The target is a bacterial VRR-NUC domain protein.

Target sequence: MRHGPEIRERVIEAHLVMRVRAAGGVAYKFTSPARRSVPDRIVIFPRRIVFVEVKRPGGTLTLAQAREHERLRALGCDVRMIDSRVAIDRFIAEIKS

Starting antibody Fv, numbered sequentially along each chain: VH: QVQLQESGPGLVKPSETLSLTCTVSGFSLSDVALHWVRQAPGKGLEWLGVITLSRRIYYNTPFTSRLTISVDTSKNQFSLKLSSVTAADTAVYYCARQDVNQNSHWGQGTLVTVSS VL: EIVLTQSPDFQSVTPKEKVTITCRASQSVLGQLHWYQQKPDQSPKLLIKHAYDLVSGIPSRFSGSGSGTDFTLTINSLEAEDAATYYCQQGYMSRYTFGQGTKLEIK

Structure prediction before any mutation:
């Protein structure tokens, strides 16, 4: 109980924001008044937009989140779930490539 | 334990309709996306269609006029019908699930032969 | 329609060597690129999802990289059990296709 998912998730999310900024992008908090299960962040680099859901290590999407991610992907959006600092490093490496 | 099992006739005559059923256990069909994929002998994998998490249905373009897939959640069944078959439809047919994290689990496949 | 072209079609390799398989998409698939392994007489098995995300239980010698149109599966220090056919798969806009496959054999 001491290390709840919110605490661990917040650390990973802060790392994402920092690494995105260091790589020349922005990671805005994303909300939609009509949709509660949208991804946590919209990550923007030149000519690249990526929706990112941050989870604690080993975390899973809810069905509602997975359905919203599926809808966005069906519209051609890039949607990721990231649950570790290593995954953030790989994501940044992919963007720079 | 997650299990998927394909079943149906092993032999279908040309011009007839191929019908397959995927029976599942260890998960709810309503919580996953469901795919049909086939593999002709000695050939690669060919995606046929999906019922998505939101229950939208998408087919591979060459099959749109001949293929119907459906789910019956109350019977734990995911089905395929392919009309007007020819020898080119001879293949091992797989059902597969894709969970909320996009991990997949596949049935063991069932061979369908189209021959007179 | 998105076409995935793998290279090579076939490779005979020595154990413990590094193996690289490429997958080129005819248009960007935005990281919706997955890798499957299929051993003889078995169902396909998911190795990597979203270009680089290693599936739980898959050995760490497998890795993926790439983005957009050009993707790579790497096997560091090949083992005999890795003899199989490997497929890339894209799922852009909920439309799926597979590459033609790459068969790896052990020398």
């Amino acid at each position: 109980m001491r290390h709840g998912p919110e605490i661990r998730e917040r650390v990973i999310e802060a790392h994402l924001v920092m690494r995105v900024r260091a790589a020349g992008g922005v990671a805005y908090k994303f909300t939609s008044p009509a949709r509660r299960s949208v991804p946590d962040r919209i990550v923007i680099f030149p000519r690249r937009i990526v929706f990112v859901e941050v989870k604690r290590p080993g975390g899973t999407l809810t069905l509602a989140q997975a359905r919203e991610h599926e809808r966005l992907r069906a519209l051609g959006c890039d949607v990721r779930m990231i649950d570790s600092r290593v995954a953030i490093d790989r994501f940044i490496a992919e963007i720079k490539s | 334990q997650v299990q998927l099992q394909e079943s149906g006739p092993g032999l279908v005559k040309p011009s007839e309709t191929l019908s397959l059923t995927c029976t599942v256990s260890g998960f709810s069909l309503s919580d996953v996306a469901l795919h049909w994929v086939r593999q002709a002998p000695g050939k690669g994998l060919e995606w046929l269609g999906v019922i998505t998490l939101s229950r939208r249905i998408y087919y591979n373009t060459p099959f749109t006029s001949r293929l119907t897939i459906s789910v019956d959640t109350s019977k734990n069944q995911f089905s395929l019908k392919l009309s007007s078959v020819t020898a080119a439809d001879t293949a091992v047919y797989y059902c597969a699930r894709q969970d909320v994290n996009q991990n997949s689990h596949w049935g063991q496949g069932t061979l369908v032969t189209v021959s007179s | 329609e998105i076409v995935l072209t793998q290279s090579p079609d076939f490779q005979s390799v020595t154990p413990k060597e590094k193996v690289t398989i490429t997958c080129r998409a005819s248009q960007s698939v935005l990281g919706q690129l997955h890798w499957y392994q299929q051993k003889p007489d078995q169902s396909p098995k998911l190795l990597i999802k979203h270009a680089y995300d290693l599936v739980s239980g898959i050995p760490s010698r497998f890795s993926g990289s790439g983005s957009g149109t050009d993707f790579t599966l790497t096997i560091n220090s090949l083992e005999a059990e890795d003899a199989a056919t490997y497929y890339c798969q894209q799922g852009y806009m909920s439309r799926y296709t597979f590459g033609q496959g790459t068969k790896l054999e052990i020398k």

All structures and binding effects here come from computation, not experiment.

## Mutant 1

Q: What does swapping heavy-chain Asp31 to Val in CDR-H1 do?

A: It is predicted to be harmless, but no help. Valine rests against target Leu63, which aspartate only grazes, while light-chain Tyr52 loses contact with target Glu94. The starting design remains the parent, the best so far and the basis for the next swap.

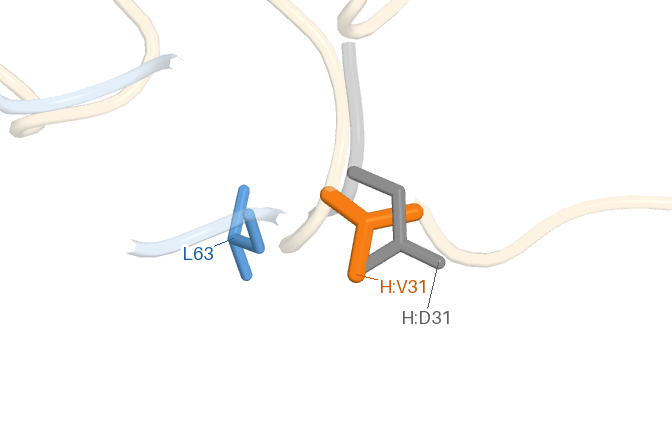
Heavy-chain Asp31 to Val beside target Leu63, with the old side chain gray, the new one orange and the target blue. These views use one predicted model apiece and draw its polar contacts as dashes; the discussion ignores those that don't recur across predictions.

## Mutant 2

Q: How does heavy-chain Ser54 to Leu, in CDR-H2, fare?

A: It ranks better and becomes the parent. Serine's side-chain hydrogen bond to target Glu70 goes, but the backbone bond stays, and leucine lies against target Arg67, Glu70 and Arg71. The carbon stems of these charged helix residues probably offer a nonpolar surface. Nearby, heavy-chain Ser30 gains a backbone hydrogen bond to target Arg67, and heavy-chain Leu53 stops packing against target Glu70.

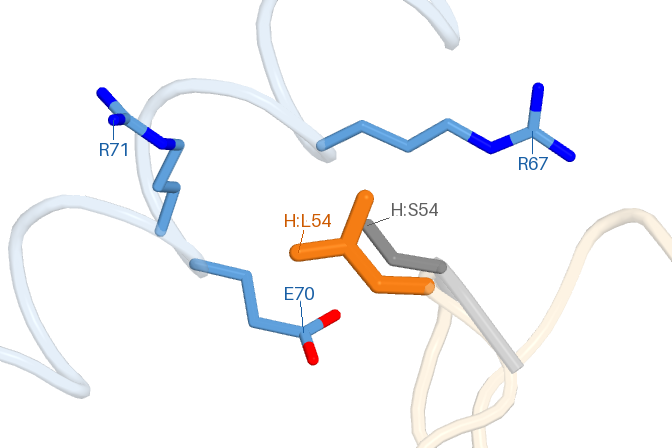
Heavy-chain Ser54 to Leu, with target Arg67, Glu70 and Arg71.

## Mutant 3

Q: What follows from heavy-chain Thr52 to Lys in CDR-H2?

A: The mutant scores far below the parent. Threonine sits against target Glu70 and hydrogen-bonds to it, whereas lysine cannot be placed reliably. Despite its complementary charge, it may be too long for this spot.

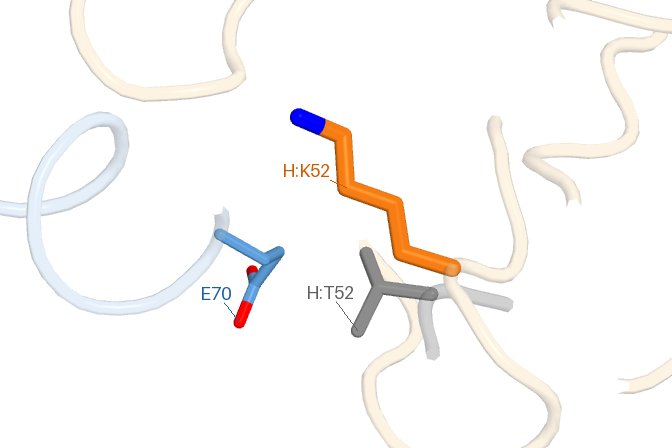
Heavy-chain Thr52 to Lys, with target Glu70.

## Mutant 4

Q: How does light-chain Tyr52 to Arg, in CDR-L2, compare?

A: It ranks about level, so the parent stays. Tyrosine hydrogen-bonds to target Arg80 and touches target Arg90, Phe91 and Glu94. Arginine forms a salt bridge with target Glu94 but brings positive charge near target Arg80, and these effects may cancel.

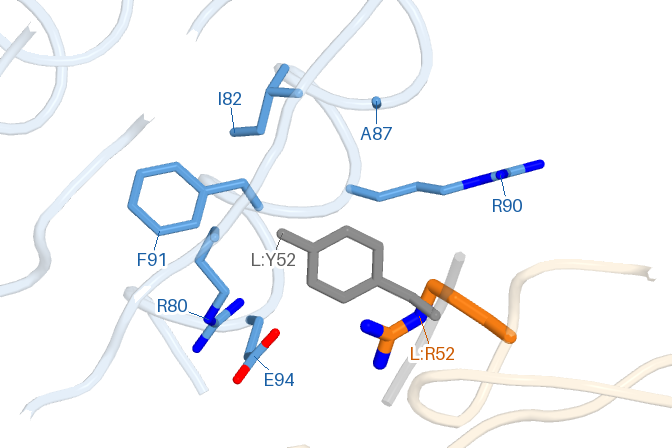
Light-chain Tyr52 to Arg among target Arg80, Arg90, Phe91 and Glu94.

## Mutant 5

Q: What is the effect of light-chain Leu30 to Ile in CDR-L1?

A: The swap is predicted to be harmless and is not kept. Both isomers lean on target Asp78, and a new hydrogen bond from light-chain Ser67 to target Arg48 brings no evident benefit.

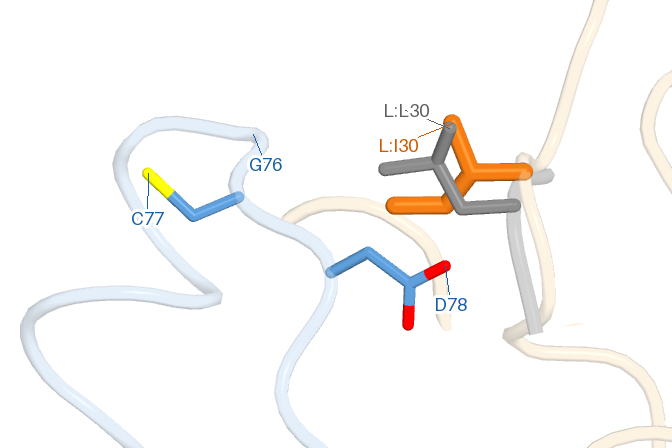
Light-chain Leu30 to Ile near target Gly76, Cys77 and Asp78.

## Mutant 6

Q: Where does heavy-chain Asn101 to His, in CDR-H3, rank?

A: It ranks alongside the parent, which is retained. Like asparagine, histidine touches target Thr60 and hydrogen-bonds to the backbone of target Leu61. Its ring also packs against target Leu61 and Met81, without a matching gain.

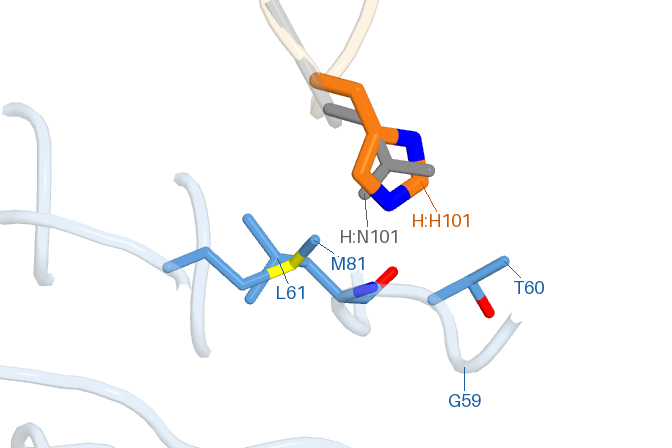
Heavy-chain Asn101 to His, with target Thr60, Leu61 and Met81.

## Mutant 7

Q: What happens with light-chain Tyr52 to Gly plus light-chain Ser94 to Asp, in CDR-L3?

A: The pair scores about the same as the parent and is set aside. Glycine gives up the ring's contacts but makes a backbone hydrogen bond to target Arg90, which also gains a salt bridge with light-chain Asp53. Light-chain Asp94 puts negative charge near target Glu70, where serine had no stable contact. Gains and losses may offset each other.

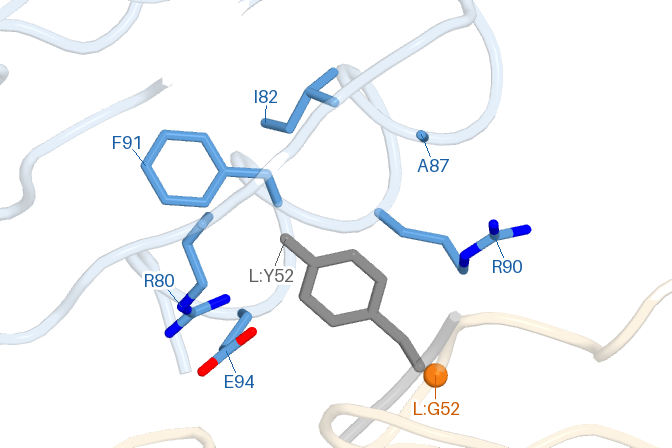
Light-chain Tyr52 to Gly among target Arg80, Arg90, Phe91 and Glu94.

## Mutant 8

Q: What does heavy-chain Leu54 to Lys do?

A: It is predicted to destabilize the complex greatly, so leucine stays. Lysine keeps the backbone bond to target Glu70 and the contact with target Arg67, but no longer packs against target Glu70 or Arg71. A positive charge near those arginines probably adds to the cost.

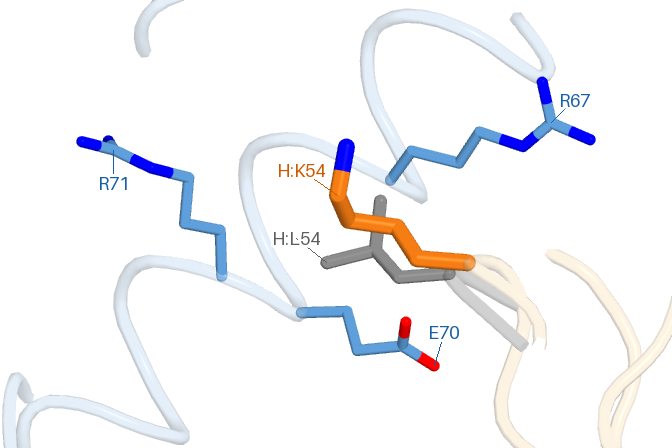
Heavy-chain Leu54 to Lys beside target Arg67, Glu70 and Arg71.

## Mutant 9

Q: How do heavy-chain Asp31 to Asn and Leu54 to Ile fare together?

A: They rank worse and are dropped. Asparagine, like aspartate, only brushes target Leu63. Isoleucine reaches target Arg67 and Arg71 but leaves the packing against target Glu70 to heavy-chain Leu53. Its branching may fit the helix less well, though neither swap is tested alone.

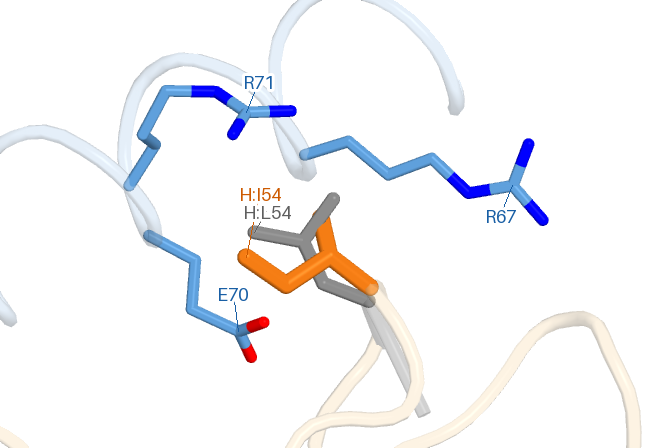
Heavy-chain Leu54 to Ile, with target Arg67, Glu70 and Arg71.

## Mutant 10

Q: What about heavy-chain Asp31 to Ser with heavy-chain Leu53 to Ile, in CDR-H2?

A: The combination is predicted to be neutral, and the parent stands. Serine makes fuller contact with target Leu63. Isoleucine packs against target Arg67 instead of Ala66, keeping the backbone hydrogen bond to target Glu70 but losing that to Arg67. The contacts seem to shift without improving.

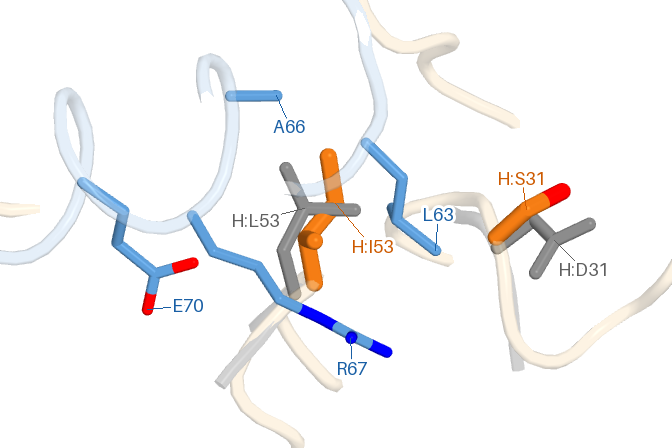
Heavy-chain Leu53 to Ile and Asp31 to Ser, with target Leu63, Ala66, Arg67 and Glu70.

## Mutant 11

Q: How does light-chain Gln32 to Asp, in CDR-L1, score?

A: It scores roughly level and is not carried forward. Glutamine only skims target Arg73 and Val79, and aspartate makes no lasting contact, so there is probably little to lose.

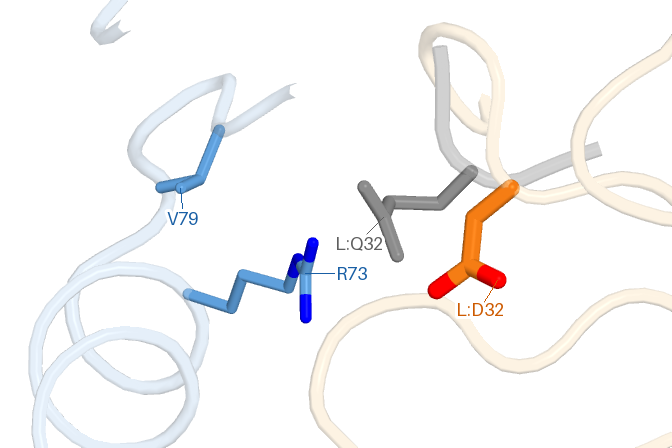
Light-chain Gln32 to Asp near target Arg73 and Val79.

## Mutant 12

Q: What comes of light-chain Met93 to Lys in CDR-L3?

A: The swap is predicted to be helpful, and this mutant becomes the parent. Methionine touches target Ala74 and Gly76, lysine only Ala74, and heavy-chain Ser30 loses its backbone bond to target Arg67. These contacts do not explain the gain.

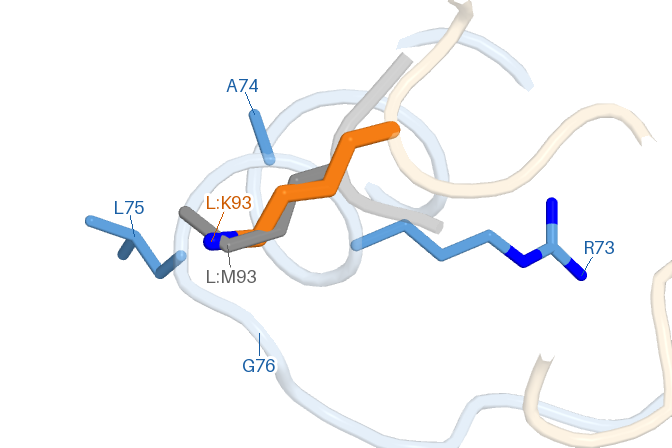
Light-chain Met93 to Lys beside target Arg73, Ala74, Leu75 and Gly76.

## Mutant 13

Q: Where does light-chain Ser94 to Arg rank?

A: It ranks far worse, so serine stays. Serine hardly reaches target Glu70, while arginine forms a salt bridge with it and also touches target Ala74. However, heavy-chain Thr52 loses its hydrogen bond and packing with that glutamate, and heavy-chain Leu53 loses its backbone bond to it. The new bridge appears to displace more valuable contacts.

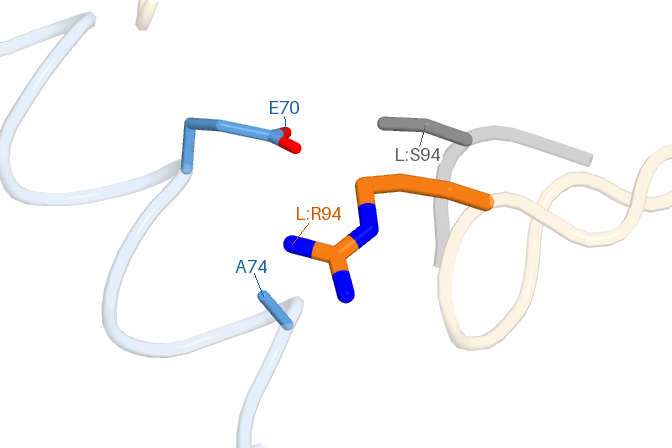
Light-chain Ser94 to Arg, with target Glu70 and Ala74.

## Mutant 14

Q: What is the effect of heavy-chain Leu54 to Asp?

A: It is predicted to destabilize the complex severely and is discarded. Aspartate gains a salt bridge with target Arg67 but gives up leucine's packing against target Glu70 and Arg71. Its charge also sits near target Glu70, which loses its hydrogen bond from heavy-chain Thr52. These costs likely outweigh the bridge.

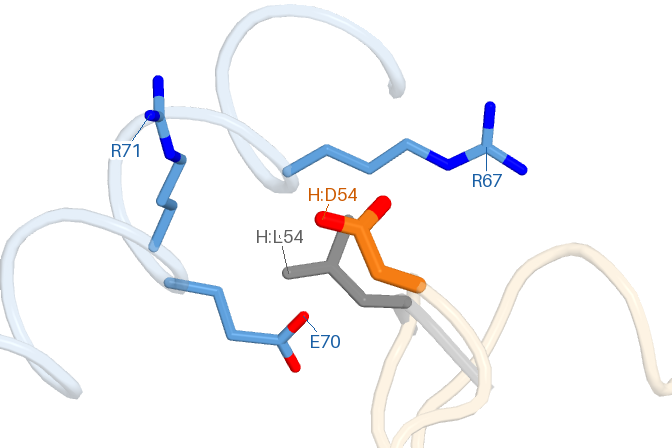
Heavy-chain Leu54 to Asp beside target Arg67, Glu70 and Arg71.

## Mutant 15

Q: How does heavy-chain Asn101 to Val fare alongside light-chain Tyr52 to Asp?

A: The pair scores above the parent, and both swaps are kept. Valine still touches target Thr60 and trades the hydrogen bond to target Leu61's backbone for packing against Leu61 and Met81. Aspartate retains tyrosine's contact with target Arg90 and adds a salt bridge to it. Nonpolar fit, charge pairing or both could be responsible, since neither swap is isolated.

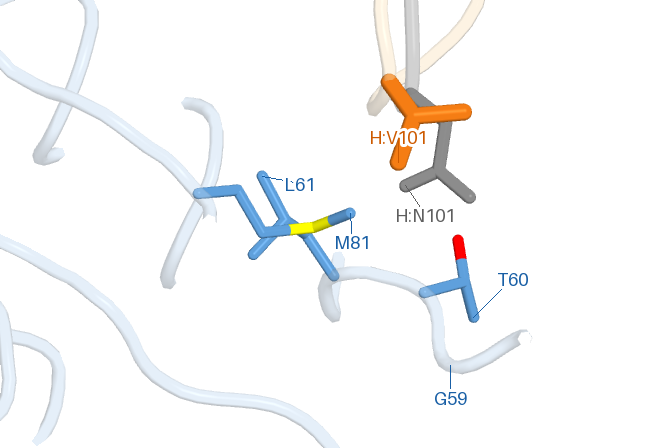
Heavy-chain Asn101 to Val, with target Thr60, Leu61 and Met81.

## What the target wants

Mutant 15 is the best overall, ranking far better than the start with a confidently predicted interface. It carries heavy-chain Ser54 to Leu and Asn101 to Val, and light-chain Tyr52 to Asp and Met93 to Lys.

Final sequence: VH: QVQLQESGPGLVKPSETLSLTCTVSGFSLSDVALHWVRQAPGKGLEWLGVITLLRRIYYNTPFTSRLTISVDTSKNQFSLKLSSVTAADTAVYYCARQDVVQNSHWGQGTLVTVSS VL: EIVLTQSPDFQSVTPKEKVTITCRASQSVLGQLHWYQQKPDQSPKLLIKHADDLVSGIPSRFSGSGSGTDFTLTINSLEAEDAATYYCQQGYKSRYTFGQGTKLEIK

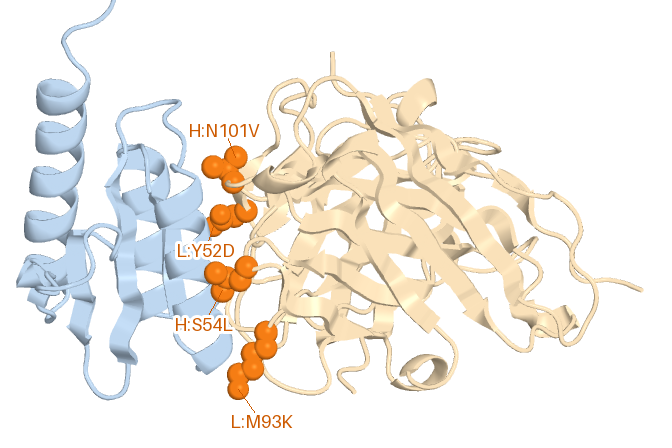
The final complex, with the target pale blue, the binder pale orange and side chains that differ from the start as orange spheres.

The predictions favor a CDR-H2 that grips the target helix around Glu70, with a small hydrogen-bonding threonine at heavy-chain 52, backbone bonds from heavy-chain 53 and 54, and leucine at 54 spanning target Arg67, Glu70 and Arg71. Heavy-chain Val100 and Val101 add nonpolar packing across target Leu61, Leu63, Ala66 and Met81. The latter valine is favored jointly with an acidic light-chain 52 facing target Arg90, and lysine is preferred to methionine at light-chain 93 for unclear reasons. Heavy-chain 31 and light-chain 30 and 32 tolerate the single swaps tried.

The predictions disfavor lysine at heavy-chain 52, either charge at heavy-chain 54, and arginine at light-chain 94. A new salt bridge appears to be a poor trade when it disturbs the contacts around target Glu70.